The target is nicotine blue oxidoreductase from Actinomycetes, possibly a single domain of it.

Target sequence: MQTAGLLLAAGAGRRMGTPKALVTDPRGPWLTRAVRLLVDGGCDPVTVVLGAAAAEAGRLLDDELEVEVEVQVVLAERWSEGMGASLGAGLTALGDTAAPAVLVTLVDLPDLVPEVVRRLVAAGDGPASLARAAYAGVPGHPVLLGREHWAGVVASAVGDQGARDYLATREVRLVECGDLATGHDVDTPR

Starting minibinder sequence: RRSKIEWIITAFGPRLRIIRDDSNSARVVRADGSERATFPDSAALYRYIERLLEAFRARRRRR

Predicted starting complex, target first:
């Protein structure tokens, strides 16, 4: 059974001046690149959580995305409450699938490469797994959440912390990826 | 061939799925499989999605 991908792309991008799901740079739109990243890294299906400018972002996916896996789009009605609401909406939708684990990533990490995703997926050991990428020892994204953890993450995900509070009290395998990417997000215009 | 994109609209009511076919048309179906609406193209579909989101935001503002 395949690890699912979960892409969080609901944010308004206030410091960017545009919703994060609509950001484009010389290498193309972040949204479609992040979906391709998860697919090329071995995730199937891929779930995308939209919020700010969701209709326009959905049009972008329809017009520009060409992948061979199922892509599900979830509208996070409470996206303005923070990342916790978006993560909860995505995990709740995945509950209807048979996926044993999910790899969670963010749309504002355009430096990631499929090899990071492959390494995280390979590190997974079924529905009890918890793992996350590290960059020169600093924990970051993507995060691998075995299915057994989804309900607990949904219950604890509030504000802008995502899964942080849930993971803080548990053993999480760090998977070093500093040889592949920087792990830095982009939150200002270039 | 276009990707199969399914929209899952989660609100405090029934979930809706959007089913696209090869002709750029779309159907919106409820969880029980019944059809709620059909659209001939993406522009019509995304106008409908915009109206749904605005109605949802209006309900949240009223609480």
């Amino acid at each position: 059974m395949q690890t699912a991908g979960l892409l969080l792309a609901a944010g308004a991008g206030r410091r960017m001046g545009t919703p994060k799901a609509l950001v484009t740079d010389p290498r193309g739109p972040w949204l479609t690149r992040a979906v391709r990243l998860l697919v090329d890294g071995g995730c199937d299906p891929v779930t995308v959580v939209l919020g700010a400018a969701a209709a326009e972002a959905g049009r972008l996916l329809d017009d520009e995305l060409e992948v061979e896996v199922e892509v599900q789009v979830v509208l996070a009605e409470r996206w303005s409450e923070g990342m916790g609401a978006s993560l909860g909406a995505g995990l709740t939708a995945l509950g209807d699938t048979a996926a044993p684990a999910v790899l969670v990533t963010l749309v504002d990490l355009p430096d990631l490469v499929p090899e990071v995703v492959r390494r995280l997926v390979a590190a997974g050991d079924g529905p009890a797994s918890l793992a996350r990428a590290a960059y020169a020892g600093v924990p970051g994204h993507p995060v691998l959440l075995g299915r057994e953890h989804w309900a607990g993450v949904v219950a604890s995900a509030v504000g802008d912390q995502g899964a942080r509070d849930y993971l803080a009290t548990r053993e999480v395998r760090l998977v070093e990826c500093g040889d592949l990417a920087t792990g830095h997000d982009v939150d200002t215009p270039r | 061939r276009r990707s199969k994109i399914e929209w899952i609209i989660t609100a405090f009511g029934p979930r809706l799925r959007i089913i696209r076919d090869d002709s750029n048309s779309a159907r919106v179906v409820r969880a029980d499989g019944s059809e709620r609406a059909t659209f001939p193209d993406s522009a019509a579909l995304y106008r409908y999605i915009e109206r749904l989101l605005e109605a949802f935001r209006a309900r949240r503002r009223r609480r």

All structures and binding outcomes here are computed predictions, with no experimental measurements behind them.

Step 1 introduces Arg15Thr and Phe56Met into the binder and is predicted to be beneficial. The starting design has no reliable placement on the target, whereas this variant docks with Met56, on its helix, against target Leu75 and Glu77. Loop residue Thr15 makes no lasting contact. Flexible methionine may fit better than a rigid ring, although the two effects cannot be separated. The variant becomes the parent sequence.

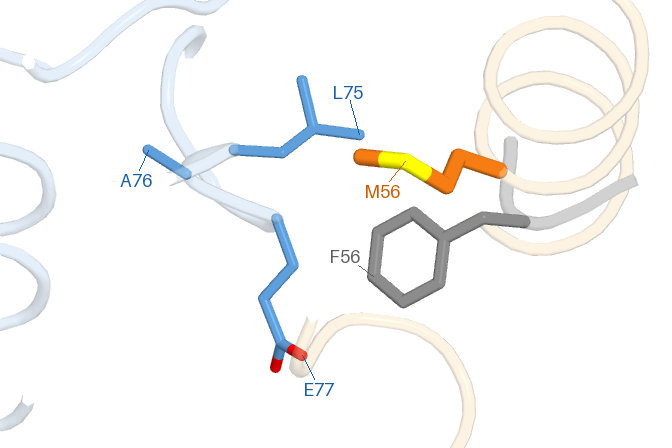
Phe56Met beside target Leu75, Ala76 and Glu77, with the old side chain gray, the new one orange and target residues blue. Each close-up shows one of several predicted models, with close polar atoms joined by dashes; a bond that most other predictions lack is treated as absent in the text.

Step 2, Ile5Tyr with Arg63Ala, is predicted to diminish binding. In the parent, loop residue Ile5 rests against target Leu61, Asp62 and Val73, while binder Arg63 lies near the like-charged target Arg78. The variant has no dependable pose and is dropped. Removing a repulsion should not hurt, so the bulkier tyrosine is the likelier cause.

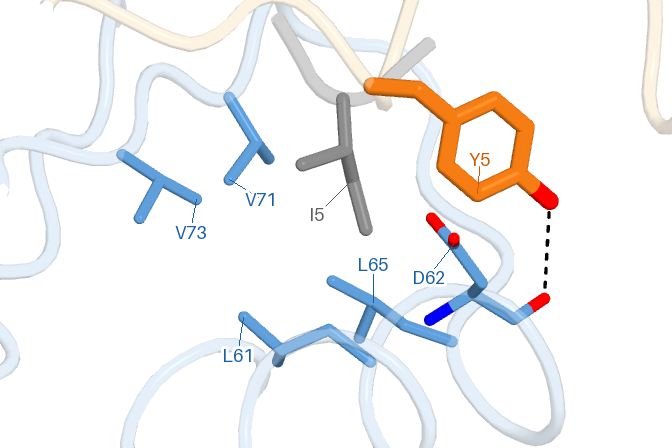
Ile5Tyr with target Leu61, Asp62 and Val73.

In step 3, Ile9Leu, Tyr46His and Leu53Val are predicted to be harmful. Ile9, on the binder's first strand, touches target Leu75, and helical Leu53 meets target Ala54, Ala55 and Leu75. Binder Tyr46 lies along the target helix at Ala55, Gly58, Arg59 and Asp62, hydrogen-bonding to the Gly58 backbone. Histidine may be too short to do the same, but the variant cannot be placed reliably. The parent sequence stands.

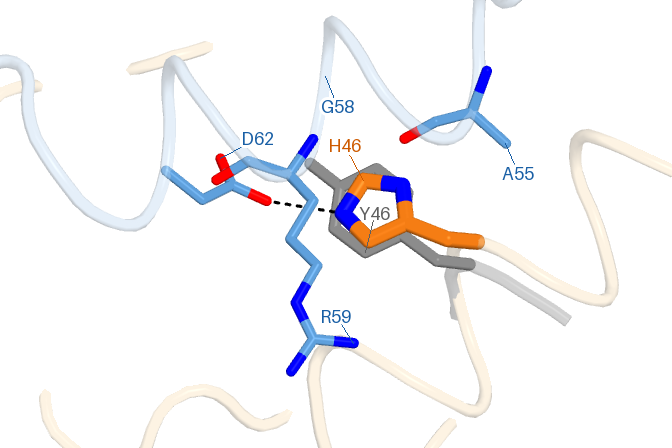
Tyr46His with target Ala55, Gly58, Arg59 and Asp62.

Step 4 pairs Ile8Met with Leu53Tyr and is predicted to be deleterious. Binder Ile8 forms backbone hydrogen bonds with target Val73 and Leu75, joining the proteins strand to strand, and its side chain touches target Gln72 and Val74. Methionine lacks the β-branching that favors strands, and tyrosine may crowd the space Leu53 occupied. Docking becomes uncertain, and neither mutation is kept.

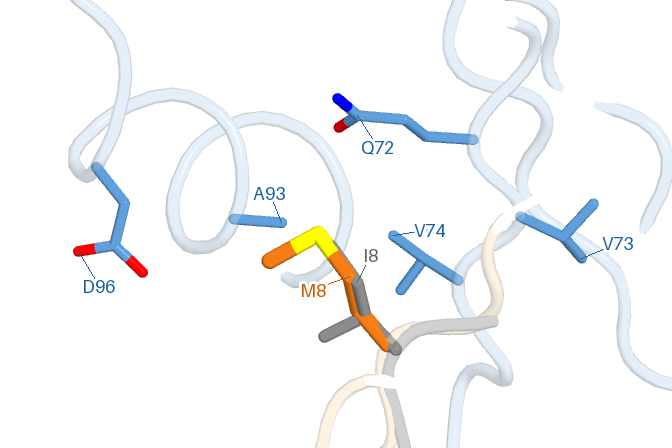
Ile8Met with target Gln72, Val73 and Val74.

Lys4Leu, Glu6Lys and Glu50Gln, in step 5, are predicted to diminish binding. In the parent, Lys4 grazes target Val71 and helical Glu50 touches target Ala55. Binder Glu6 pairs its backbone with target Val71 and Val73, close to target Glu70. Reversing that like charge might seem attractive, yet the variant loses its defined pose and is discarded. The contacts do not explain why.

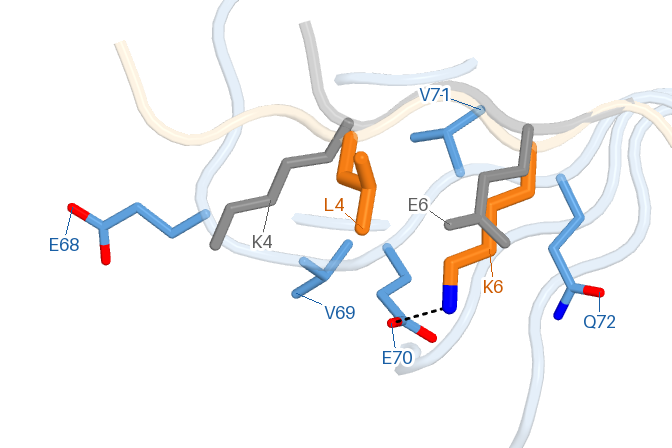
Glu6Lys and Lys4Leu with target residues Glu68 to Gln72.

Step 6 makes Trp7Leu and Tyr46Gln, which are predicted to be strongly deleterious. From the binder's first strand, Trp7 spans target Ala54 and Gly58 on the helix and Val73 on the strand, while binder Tyr46 covers the same helix. Alanine and glycine leave room for broad rings, which the smaller replacements probably cannot fill. No clear pose remains, and the parent sequence is retained.

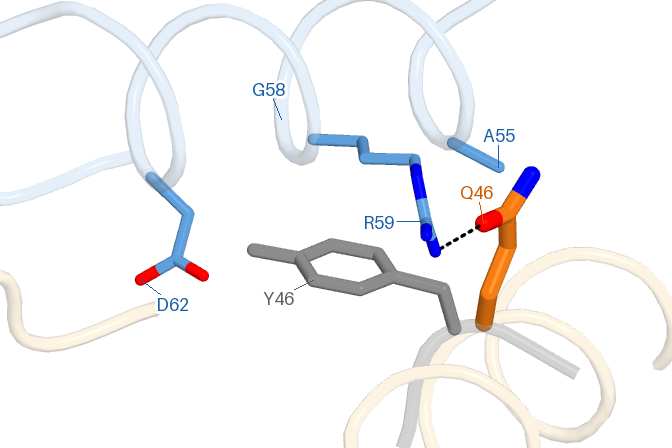
Tyr46Gln with target Ala55, Gly58, Arg59 and Asp62.

Step 7 combines Lys4Arg, Arg20Tyr and Leu53Phe and is predicted to be harmful. Arg20, on the binder's second strand, forms a salt bridge with target Asp62 that tyrosine cannot reproduce. Phenylalanine may also be too large for the Leu53 site, whereas Lys4 has little contact to lose. The variant docks ambiguously and is set aside.

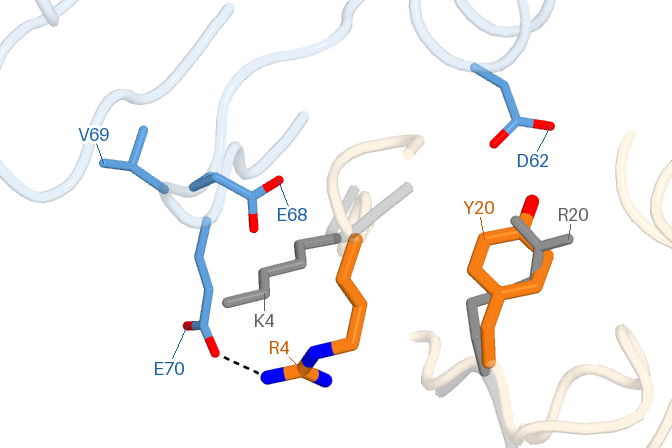
Lys4Arg and Arg20Tyr with target Asp62, Glu68, Val69 and Glu70.

In step 8, Lys4Trp and Ile8Leu are predicted to be deleterious. Tryptophan puts a large hydrophobe where lysine only brushed target Val71, and leucine removes β-branching opposite target Val73 and Leu75. Either could account for the lack of a settled pose, and neither is carried forward.

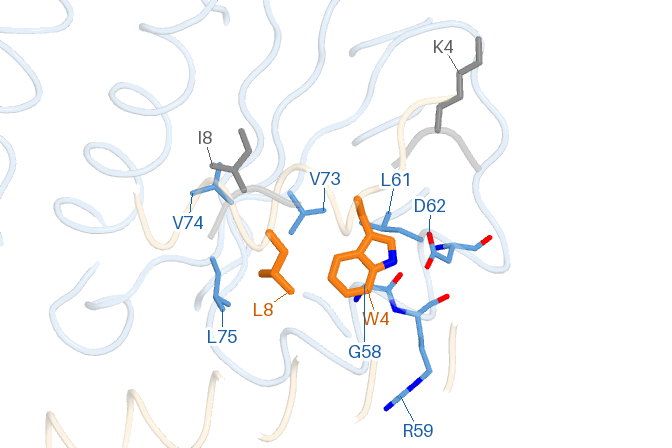
Ile8Leu and Lys4Trp, overlaid on the parent's pose, with target Leu61, Asp62 and Val73 to Leu75.

Step 9, comprising Trp7Gln, Glu50Ile and Leu53Asn, is predicted to diminish binding sharply. Polar amides replace two side chains that covered target Ala54, Val73 and Leu75, probably a poor match for this nonpolar patch. Isoleucine at binder position 50, which faced target Ala55, does not compensate. The variant has no reliable placement and is rejected.

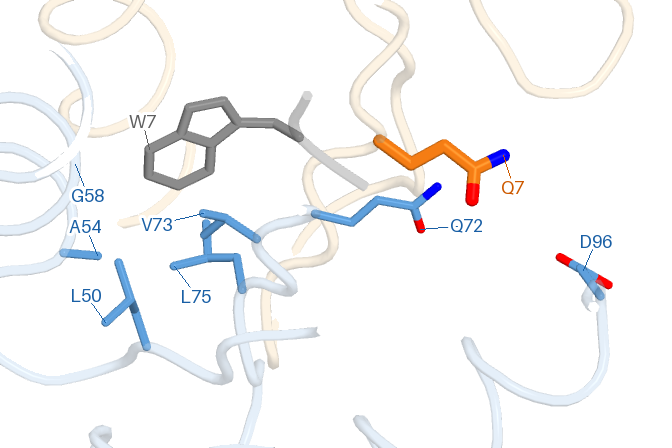
Trp7Gln, overlaid on the parent's pose, with target Leu50, Ala54, Gly58, Val73 and Leu75.

Trp7Val and Glu50Trp, in step 10, are predicted to be very harmful. Valine is hydrophobic and suits a strand, but presumably cannot reach across to target Ala54 and Gly58 as Trp7 does. A tryptophan added on the binder's helix does not preserve the docking, and the parent sequence is unchanged.

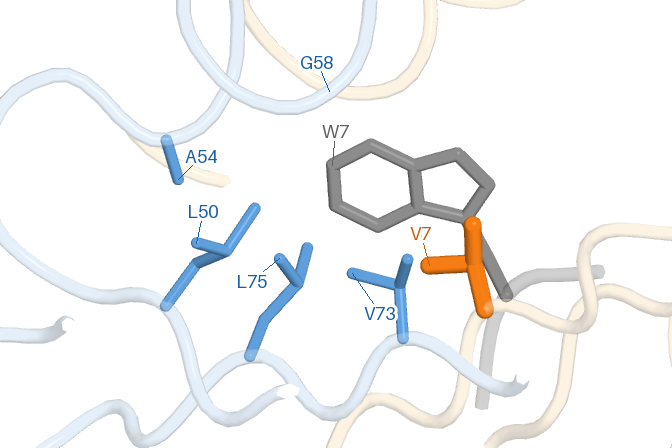
Trp7Val with target Leu50, Ala54, Gly58, Val73 and Leu75.

Step 11 introduces Ile5Val, Trp7Tyr and Met56Ile and is predicted to be strongly deleterious. Each mutation is conservative, but together they shrink or reshape the side chains facing target Leu61, Val73 and Leu75. The pose is no longer defined, suggesting that shape matters as well as chemical class. All three are dropped.

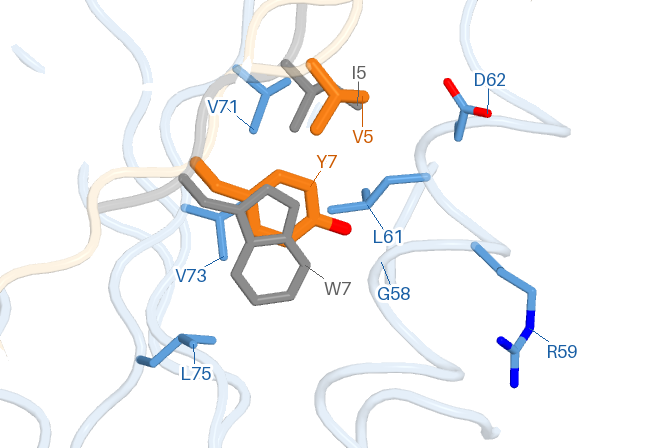
Trp7Tyr and Ile5Val with target Gly58, Leu61, Asp62, Val73 and Leu75.

In step 12, Lys4Ile and Ile8Pro are predicted to diminish binding greatly. Binder Lys4 is peripheral, but Ile8 hydrogen-bonds through its backbone to target Val73 and Leu75. Proline has no amide hydrogen to donate and probably breaks this pairing. The variant finds no convincing pose and is not kept.

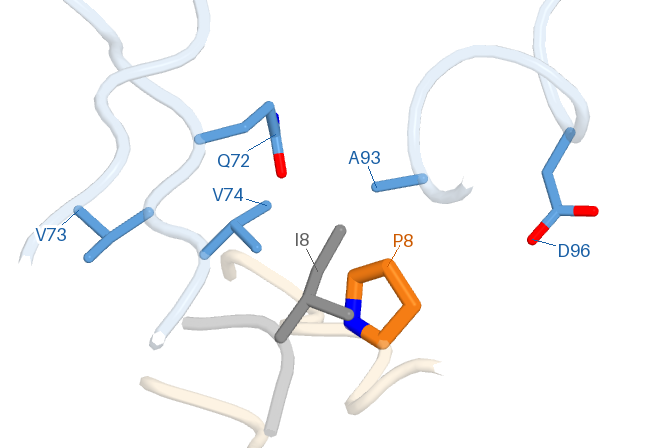
Ile8Pro with target Gln72, Val73 and Val74.

Step 13, Glu6Pro with Ala11Gly, is predicted to boost binding greatly. Binder Pro6 gives up the backbone bond to target Val71, keeps the one to Val73 and rests on Gln72. It also removes the negative charge near target Glu70 and may stiffen the loop entering the strand. Binder Gly11 only skims target Glu77, which alanine touched more fully. Nearby, binder Lys4 gains contact with target Asp62, and binder Ile5 gains a backbone hydrogen bond to that residue and contact with target Gln72. Neither mutation is tested alone, and both enter the parent sequence.

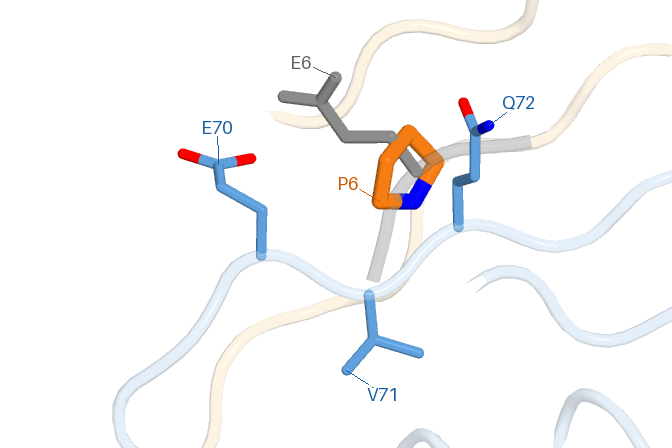
Glu6Pro with target Glu70, Val71 and Gln72.

Step 14 makes Arg2Lys, Ile8Tyr and Arg60His, which are predicted to be very harmful. Binder Lys2 retains the contacts with target Asp63 and Glu66. Binder Tyr8 keeps the strand pairing and reaches target Ala93, while His60, on the binder's helix, turns a glancing contact with target Ser80 into a hydrogen bond. Binder Lys4 and Ile5 lose their newly gained links to target Asp62, but this hardly explains so large a decline. The parent sequence stands.

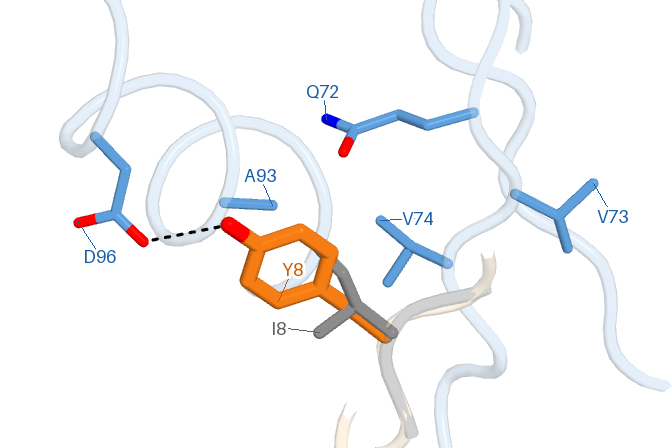
Ile8Tyr with target Gln72, Val73, Val74 and Ala93.

Thr10Ile, Asn24Gly and Leu53Ala, in step 15, are predicted to be helpful. Binder Ile10 keeps threonine's backbone bonds to target Leu75 and Glu77 and adds packing against target Val74, Ala89, Thr92 and Ala93, a plausible source of the gain. Binder position 24 stays out of contact, and Ala53 relinquishes leucine's contacts with target Ala54 and Leu75. Elsewhere in the binder, Trp7 reaches target Leu50, and Ile9 and Phe12 engage target Glu77, while Arg2 and Lys4 release target Asp63 and Asp62, respectively. All three mutations join the parent sequence.

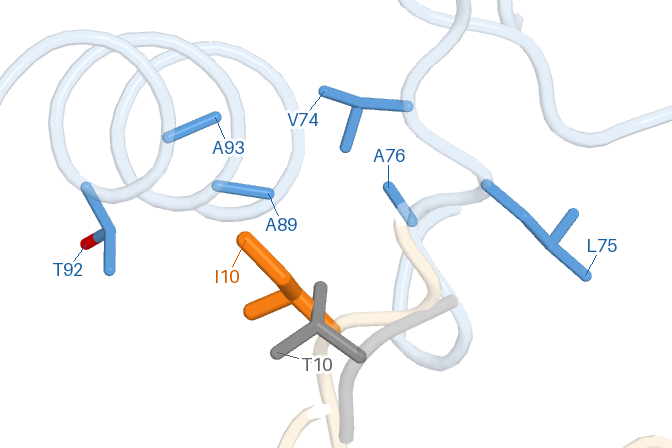
Thr10Ile with target Val74, Ala89, Thr92 and Ala93.

In step 16, Arg1Met, Ala31Pro and Arg57Leu are predicted to be neutral. None of the original residues holds a steady contact, and afterward only Leu57 brushes target Trp79, consistent with positions outside the main interface. The parent sequence is retained.

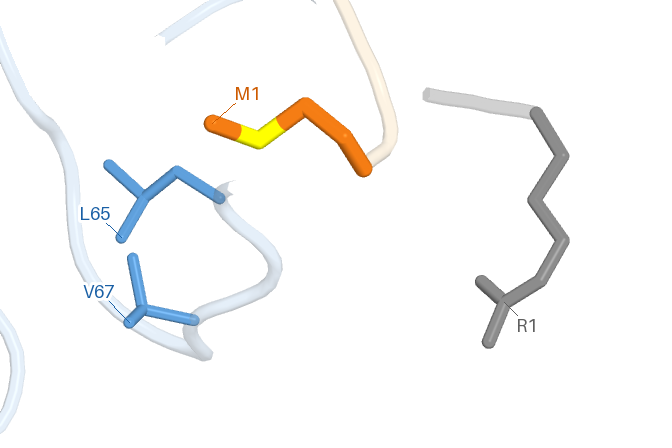
Arg1Met, with the parent overlaid on the variant's pose, beside target Leu65 and Val67.

Step 17 pairs Ile8Leu with Arg20Pro and is predicted to be strongly deleterious. Binder Leu8 preserves the backbone pairing and touches target Val74 and Ala93, but Pro20 loses the salt bridge to target Asp62 and may distort the binder's second strand. Binder Ile9 loses its packing on target Glu77, and binder Phe12 its hydrogen bond to Glu77 and contact with target Arg78. A backbone hydrogen bond from binder Ile5 to target Asp62 and a salt bridge from binder Arg59 to target Glu77 appear but do not compensate. Neither mutation is kept.

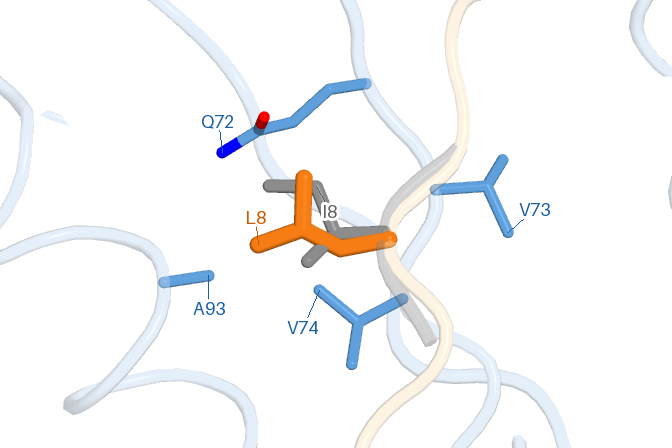
Ile8Leu with target Gln72, Val73, Val74 and Ala93.

The best design comes from step 15 and is predicted to bind far better than the start, with a confidently modelled interface. It carries Glu6Pro, Thr10Ile, Ala11Gly, Arg15Thr, Asn24Gly, Leu53Ala and Phe56Met.

Final sequence: RRSKIPWIIIGFGPTLRIIRDDSGSARVVRADGSERATFPDSAALYRYIERLAEAMRARRRRR

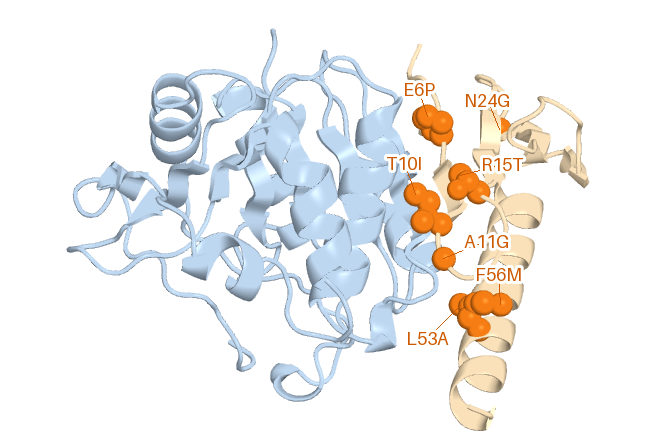
The final complex, with the target pale blue, the binder pale orange and side chains that differ from the start as orange spheres.

The predictions favor a binder whose residues 6 to 10 pair backbone to backbone with target Val73 to Glu77. Proline suits the entry at position 6, and isoleucine suits positions 5, 8, 9 and 10, the last reaching the target helix at Ala89 to Ala93. Large aromatics, binder Trp7 and Tyr46, cover the small residues around target Ala54 and Gly58. At the margins, binder Arg20 and Glu50 form salt bridges with target Asp62 and Arg59, respectively, and binder Phe12 and Met56 rest on target Glu77. Binder position 53 can be small.

Because mutations always come in groups, individual preferences remain inferences. With that caveat, the predictions disfavor smaller side chains at binder positions 7 and 46, replacement of Ile5 or Ile8, aromatic bulk at 53, loss of Arg20, and proline within the strands.